Mutating an antibody Fv against Collinsella acylphosphatase

Target, Collinsella acylphosphatase: MTPQTCVDEILSAGSTEDIIRVHVLFCGPVQGVGFRWNMQSFAEEAGVAGWVKNLPDGATVEAELEGTRIAVAQLIARMDAHYEQFDAWFPSRFEVGSWREVSLQHDTSFTVRR

Starting Fv, numbered sequentially along each chain: VH: QVQLQESGPGLVKPSETLSLTCTVSGFSLSNYFNHWVRQAPGKGLEWLGVILKNGSTTYNTPFTSRLTISVDTSKNQFSLKLSSVTAADTAVYYCARMYDMIIDHWGQGTLVTVSS VL: EIVLTQSPDFQSVTPKEKVTITCRASQSVQNYLHWYQQKPDQSPKLLIKHATALESGIPSRFSGSGSGTDFTLTINSLEAEDAATYYCQQIGSAPATFGQGTKLEIK

In silico complex, binder last:
């Protein structure tokens, strides 16, 4: 699904102020392009906790994002907007392979996992 | 051990083509973005271009008509050709690798002098 | 093209002093700004990645700060081996660009 479809689905699933945690798979040219570093930076600015890591397939980034529904959705939208600028420099857009709500872990920071 | 090593002629005549090869070891060339950067004597660093693992290239604007970067993954090599050189192209030429938008390893550099 | 302007161009410094080098981008580079050290007749060496993260094996007296357009490299207690030229570099927008360099000499 497109990032915008993922954002719309997350927002429609409940109240914007709910504290949620989502598991997300990001697909495309997402490894080796600073994706995990950008997500950590944007998550810290948005108050989203959790983690992000590269999967061994070389093509997928896995994350868990915990925060308000609006903050989680806006983080994904911001990642999409960021990678629009790379279409001219490095032609890369990501898609969302899957997302689902998962149990809260009460994380207080956002980390890049190995 | 990650290593990059530039090789090629140290002297090139004006109007000819400067040709350099970067040989890599300790990593798979196809998993990284590979750059050429140069430095004129006593001057700063100047980015020339990058080659992606799919063979796509991006060149710095002043070089788009003269520069070719290519890759040979079977030899763990990528190459630079700069046509129609002048004395202004005299520099130390570095190859470098990039991951996560960070150039983290550089070759030791090779001086190329353009002189008649 | 994003122009990176470093300050100062040159500084003569005494060991143990704090040194601050600035890098200003002509437009936002977000956190795609890196710092390199280059000693005479050597290739550049990565010090700071993504504006603030210290590269493995680099002494903790080096630190980076800033985001967007204004960035700082700090050496908190200068050692004689830190005499070098320092470059900021952006790679967030094509073409990649470097600052003009800051040369540090030991008094």
């Amino acid at each position: 699904m497109t990032p915008q479809t993922c954002v719309d689905e997350i927002l429609s699933a409940g109240s914007t102020e709910d504290i949620i945690r989502v598991h997300v798979l990001f697909c495309g040219p997402v490894q080796g392009v600073g994706f995990r570093w950008n997500m950590q930076s944007f998550a810290e600015e948005a108050g989203v906790a959790g983690w992000v890591k590269n999967l061994p397939d070389g093509a997928t980034v896995e994350a868990e994002l915990e925060g308000t529904r609006i903050a989680v959705a806006q983080l994904i939208a911001r990642m999409d907007a960021h990678y629009e600028q790379f279409d001219a420099w490095f032609p890369s857009r990501f898609e969302v392979g899957s997302w689902r709500e998962v149990s809260l872990q009460h994380d207080t920071s956002f980390t890049v996992r190995r | 051990q990650v290593q990059l090593q530039e090789s090629g002629p140290g002297l090139v005549k004006p109007s000819e083509t400067l040709s350099l090869t970067c040989t890599v070891s300790g990593f798979s060339l196809s998993n990284y973005f590979n750059h050429w950067v140069r430095q004129a004597p006593g001057k700063g660093l100047e980015w020339l271009g990058v080659i992606l693992k799919n063979g796509s290239t991006t060149y710095n604007t002043p070089f788009t008509s003269r520069l070719t970067i290519s890759v040979d993954t079977s030899k763990n090599q990528f190459s630079l050709k700069l046509s129609s050189v002048t004395a202004a192209d005299t520099a130390v030429y570095y190859c470098a690798r990039m991951y996560d938008m960070i150039i983290d390893h550089w070759g030791q550099g090779t001086l190329v002098t353009v002189s008649s | 093209e994003i122009v990176l302007t470093q300050s100062p161009d040159f500084q003569s410094v005494t060991p143990k002093e704090k040194v601050t080098i600035t890098c200003r981008a002509s437009q936002s580079v977000q956190n795609y700004l890196h710092w390199y050290q280059q000693k005479p007749d050597q290739s550049p060496k990565l010090l700071i990645k993504h504006a603030t993260a210290l590269e493995s094996g680099i002494p903790s007296r080096f630190s980076g700060s800033g985001s967007g357009t204004d960035f700082t490299l700090t050496i908190n207690s200068l050692e004689a081996e830190d005499a070098a030229t320092y470059y900021c570099q952006q790679i967030g927008s094509a073409p990649a660009t470097f600052g003009q360099g800051t040369k540090l000499e030991i008094k």

Every structure and binding outcome described here is computed rather than measured.

Step 1. Heavy Y99 in CDR-H3 rests against target G32. What does the mutation Y99->L do? Prediction: The variant ranks worse than its parent, the starting Fv, and cannot be placed reliably on the target. A branched leucine may fit this glycine-containing loop less well than tyrosine does.

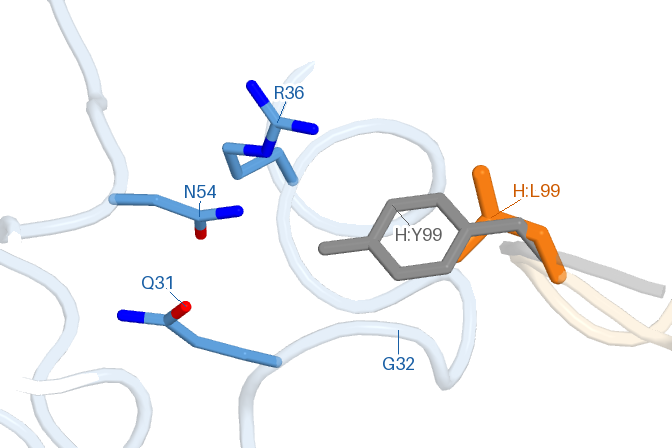
Heavy Y99->L near target Q31, G32, R36 and N54, with the old side chain gray, the new one orange and target residues blue. The close-ups each come from a single predicted structure, whose polar contacts are dashed; the text follows the consensus of the predictions, so the two can differ.

Step 2. Light G92 in CDR-L3 only grazes target F86 and W89. How does G92->F fare? Prediction: It is predicted to bind better and becomes the parent. Light F92 lies against target Q85 and F86 and makes a backbone hydrogen bond with W89. Hydrogen bonds also appear from heavy D100 to target W37 and from light Q30 to target Q85, while light H50 leaves target W37. The ring probably covers surface that glycine leaves bare.

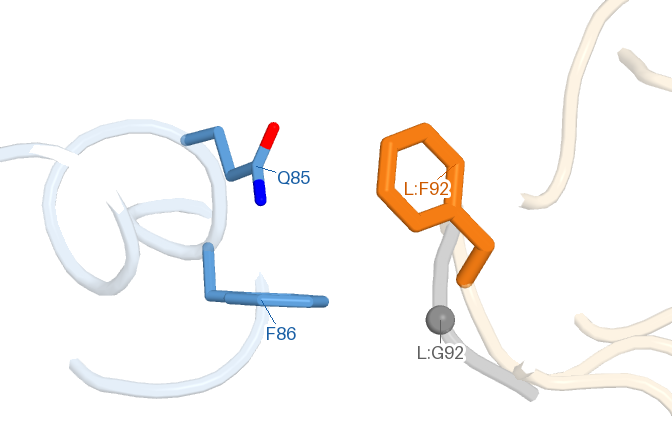
Light G92->F beside target Q85 and F86.

Step 3. In CDR-H2, heavy L52 contacts target P91, and heavy K53 brushes target Q31 and G58. What follows from L52->P with K53->V? Prediction: Predicted binding is far weaker, with no dependable pose. Proline could distort the loop, but neither mutation is tested alone.

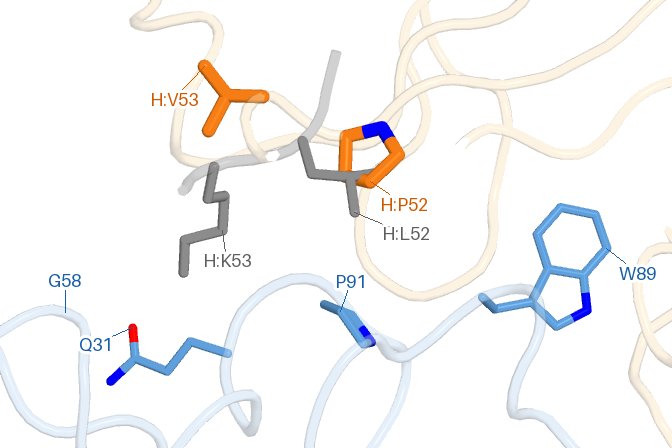
Heavy L52->P and K53->V with target Q31, G58, W89 and P91.

Step 4. Heavy Y99 touches target G32 and, in this parent, hydrogen bonds to N54. Heavy D100 hydrogen bonds to target W37 and the backbone of G32, V33 and G34, and forms a salt bridge with R36. What about Y99->K with D100->G? Prediction: The pair ranks far worse, and its placement is uncertain. Removing the carboxylate while adding positive charge near target R36 is a plausible cause.

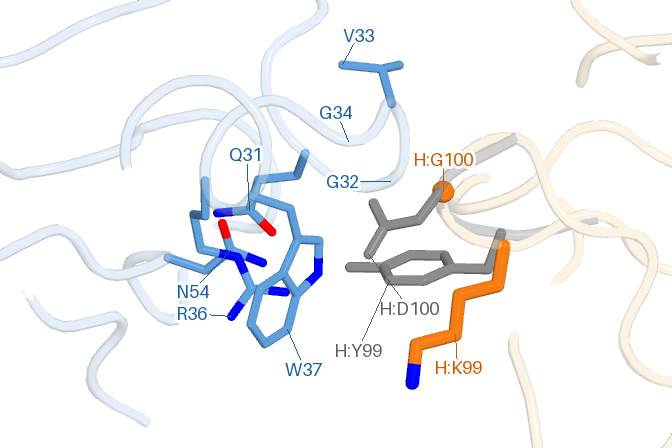
Heavy Y99->K and D100->G, laid onto the parent's pose, with target Q31, G32, V33, G34, R36, W37 and N54.

Step 5. Heavy M101 nestles among target V33, W89 and F90, while heavy Y99 meets target G32 and N54. How do Y99->N and M101->V do together? Prediction: The variant is predicted to bind far worse, and no clear pose emerges. The two shorter side chains may leave gaps around CDR-H3.

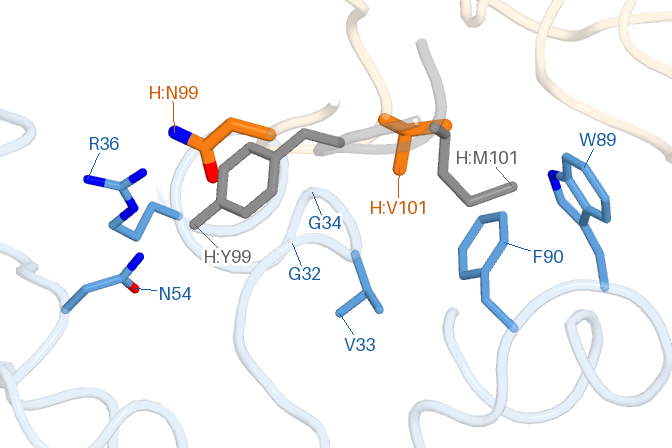
Heavy Y99->N and M101->V among target G32, V33, G34, R36, N54, W89 and F90.

Step 6. Light Q30 in CDR-L1 hydrogen bonds to target Q85. What does Q30->N change? Prediction: Predicted binding is weaker. Light N30 only skims target H82 and Q85, suggesting that the same amide, on a side chain one carbon shorter, cannot reach its partner.

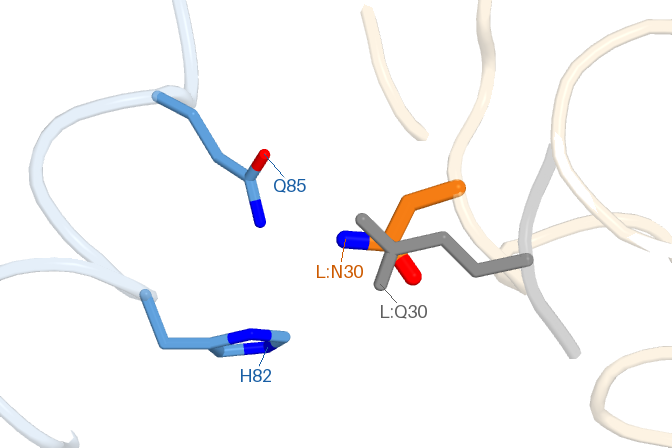
Light Q30->N near target H82 and Q85.

Step 7. What happens with heavy Y99->W, where tyrosine contacts target G32 and N54? Prediction: It ranks far worse and lacks a trustworthy pose. Being aromatic seems insufficient here, perhaps because the indole is bulkier and has no hydroxyl.

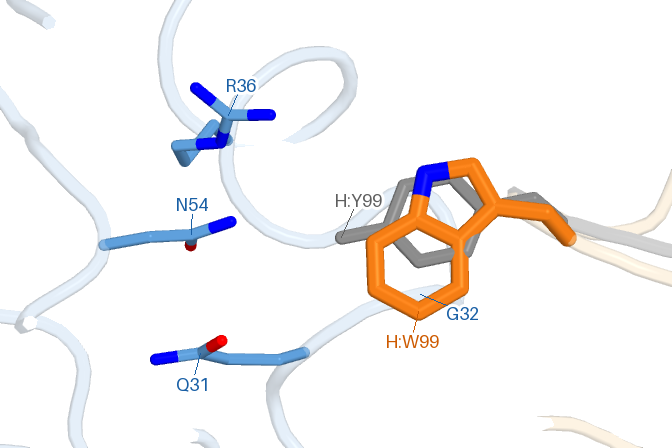
Heavy Y99->W with target Q31, G32, R36 and N54.

Step 8. Heavy L52 touches target P91, and heavy D100 grips target G32 through G34, R36 and W37. How does L52->E with D100->I compare? Prediction: Predicted binding is far weaker, and the complex is unresolved. Isoleucine cannot replace aspartate's polar bonds, and glutamate puts charge at a nonpolar contact; either or both could be responsible.

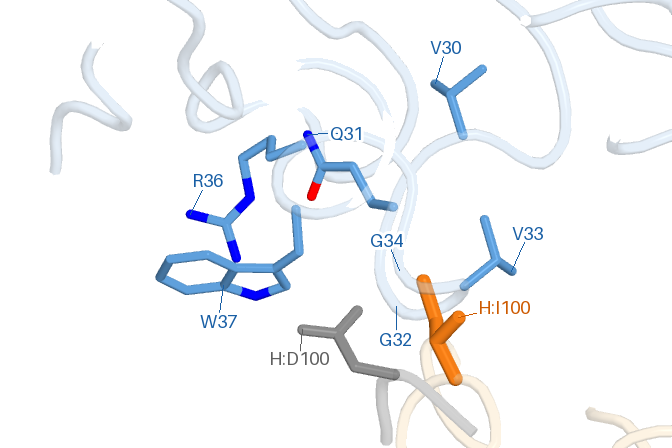
Heavy D100->I, laid onto the parent's pose, with target V30, Q31, G32, V33, G34, R36 and W37.

Step 9. Heavy F33 in CDR-H1 presses on target V33 and F90, and light F92 meets target Q85, F86 and W89. What comes of heavy F33->Y with light F92->Y? Prediction: This variant is predicted to bind far worse and has no reliable placement. An added hydroxyl may be hard to accommodate against nonpolar surface, though which site matters is unknown.

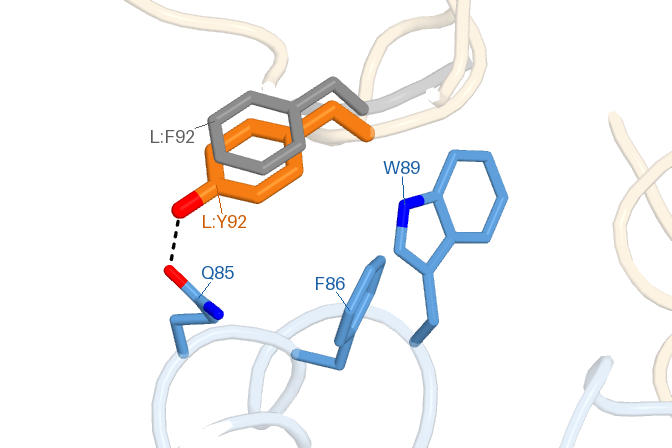
Light F92->Y beside target Q85, F86 and W89.

Step 10. Heavy M101 in CDR-H3 sits against target V33, W89 and F90. What does M101->F do? Prediction: It ranks better and is carried forward. Heavy F101 contacts target V33, F86 and F90. Heavy L52 and M98 now reach target F90, and heavy T58 reaches target W89, which loses its contact with heavy V50 and its hydrogen bond with light I91. A rigid ring likely suits this aromatic cluster better than flexible methionine.

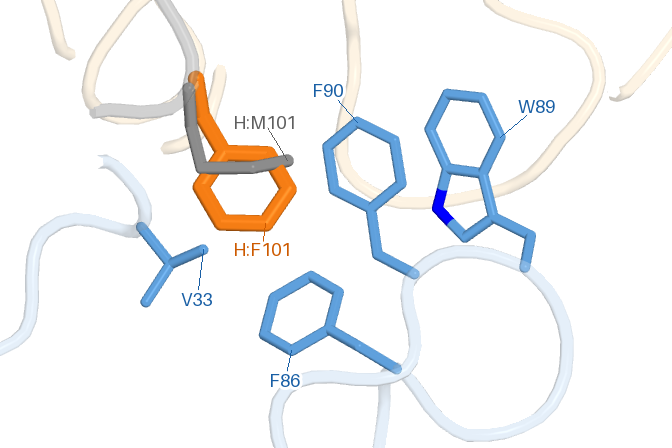
Heavy M101->F among target V33, F86, W89 and F90.

Step 11. Heavy K53 now grazes only target G58, and light A96 in CDR-L3 has no consistent contact. What about heavy K53->R with light A96->L? Prediction: Predicted binding is stronger, and both mutations enter the parent. Heavy R53 hydrogen bonds to the backbone of target Q31, and light L96 leans on target W89. That tryptophan also gains contact with heavy F101 and a hydrogen bond from heavy T58 to its backbone, while parting from heavy W47 and light I91. Longer reach may help at either mutated site.

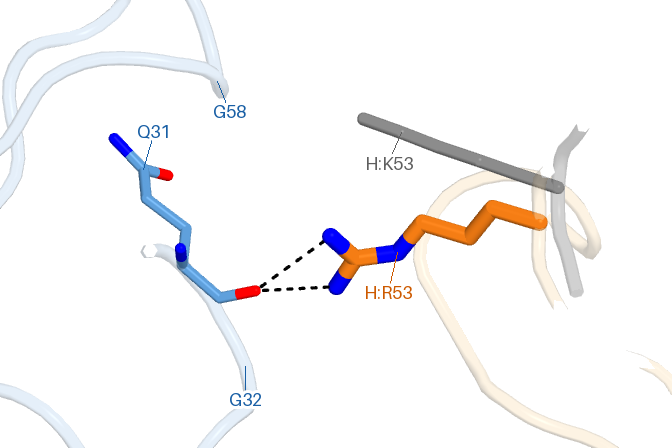
Heavy K53->R near target Q31, G32 and G58.

Step 12. Heavy T58 in CDR-H2 touches target W89 and bonds to its backbone, while light Q30 bonds to target Q85. How do heavy T58->I and light Q30->I fare? Prediction: Together they rank far worse. Heavy I58 still touches target W89, but light I30 merely brushes target H82 and Q85, and light L96 loses its contact. The missing side-chain hydrogen bonds probably outweigh new bonds made by heavy Y99 and light I91.

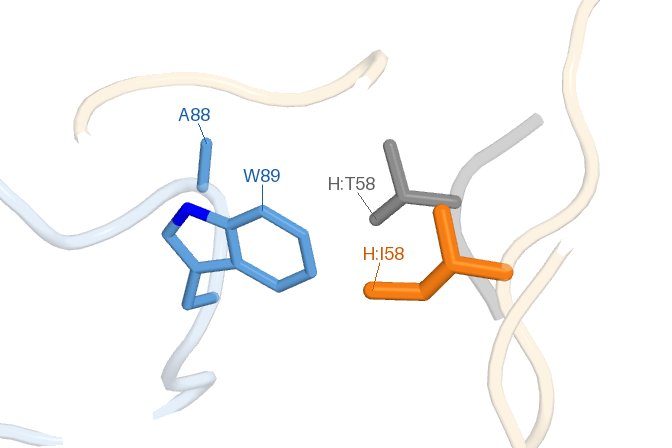
Heavy T58->I beside target A88 and W89.

Step 13. Heavy Y99 now both rests on target G32 and hydrogen bonds to its backbone. What does Y99->H bring? Prediction: It is predicted to bind far worse. Histidine hardly reaches target G32, heavy F33 loses contact with that glycine, and heavy D100 no longer lies against target W37. The smaller ring seems unable to span the distance that tyrosine does.

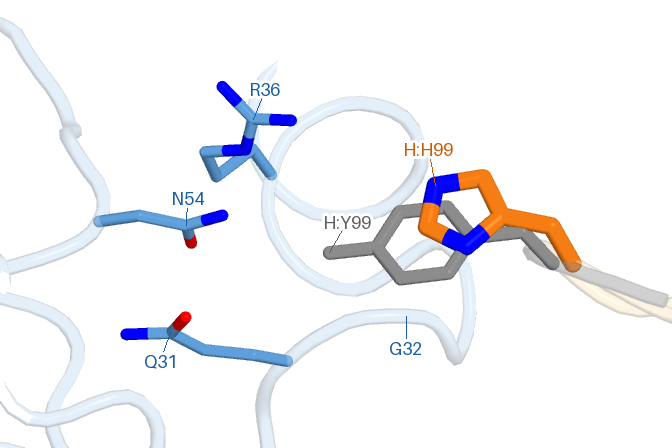
Heavy Y99->H with target Q31, G32, R36 and N54.

Step 14. Light Y32 in CDR-L1 hydrogen bonds to target N38 and H82 and lies against H82 and F86; heavy Y99 holds target G32. What results from heavy Y99->F with light Y32->G? Prediction: Predicted binding is far weaker, with no credible pose. Losing a hydroxyl at one site and a whole side chain at the other may loosen both, but their shares cannot be separated.

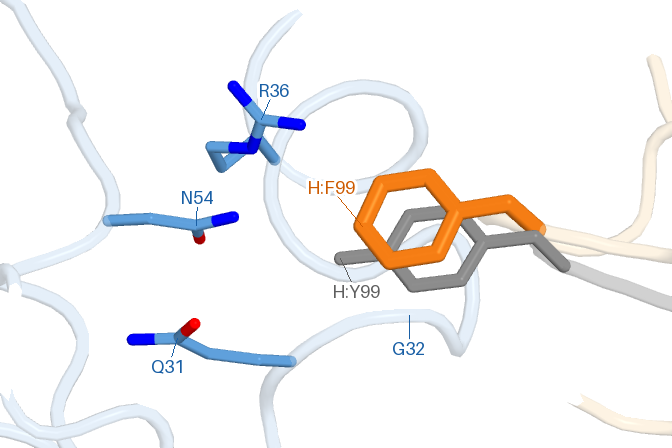
Heavy Y99->F with target Q31, G32, R36 and N54.

Step 15. Heavy R53 bonds to the backbone of target Q31. How does R53->P compare? Prediction: The variant ranks far worse. Proline makes no lasting target contact, and heavy F33 separates from target G32. The lost hydrogen bond, a constrained CDR-H2 backbone or both may explain this.

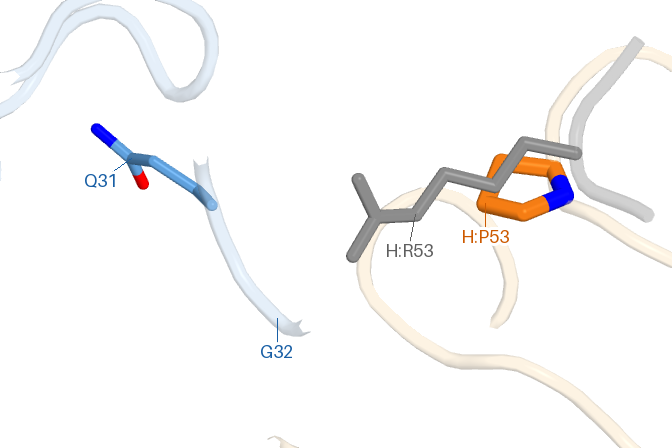
Heavy R53->P near target Q31 and G32.

The best design comes from step 11. It carries heavy K53->R and M101->F with light G92->F and A96->L, has a confidently modelled interface, and is predicted to bind far better than the starting Fv.

Final Fv: VH: QVQLQESGPGLVKPSETLSLTCTVSGFSLSNYFNHWVRQAPGKGLEWLGVILRNGSTTYNTPFTSRLTISVDTSKNQFSLKLSSVTAADTAVYYCARMYDFIIDHWGQGTLVTVSS VL: EIVLTQSPDFQSVTPKEKVTITCRASQSVQNYLHWYQQKPDQSPKLLIKHATALESGIPSRFSGSGSGTDFTLTINSLEAEDAATYYCQQIFSAPLTFGQGTKLEIK

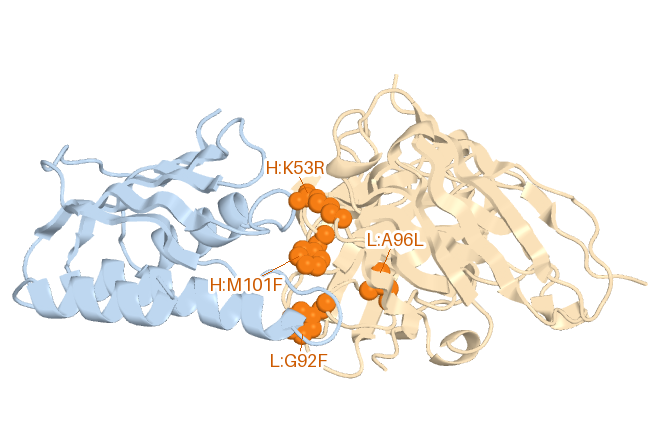
The whole final complex, with the target pale blue, the binder pale orange and side chains that differ from the start as orange spheres.

What does this target want from a binder? Along the target loop from Q31 to G34, the predictions favor side chains that hydrogen bond to backbone: tyrosine at heavy 99, aspartate at heavy 100, which also pairs with target R36, and possibly arginine at heavy 53. Over target V33, F86, W89 and F90, they favor nonpolar bulk: phenylalanine at heavy 101 and light 92, alongside heavy F33 and possibly leucine at light 96. They also favor glutamine at light 30 to reach target Q85 and, judging only from paired mutations, the hydrogen bonds of light Y32 and heavy T58.

The predictions disfavor every replacement tried for heavy Y99, even aromatic ones, as well as shortening light Q30 and putting proline at heavy 53. Pairs that remove heavy D100, replace heavy L52, or add hydroxyls to heavy F33 and light F92 also rank far worse.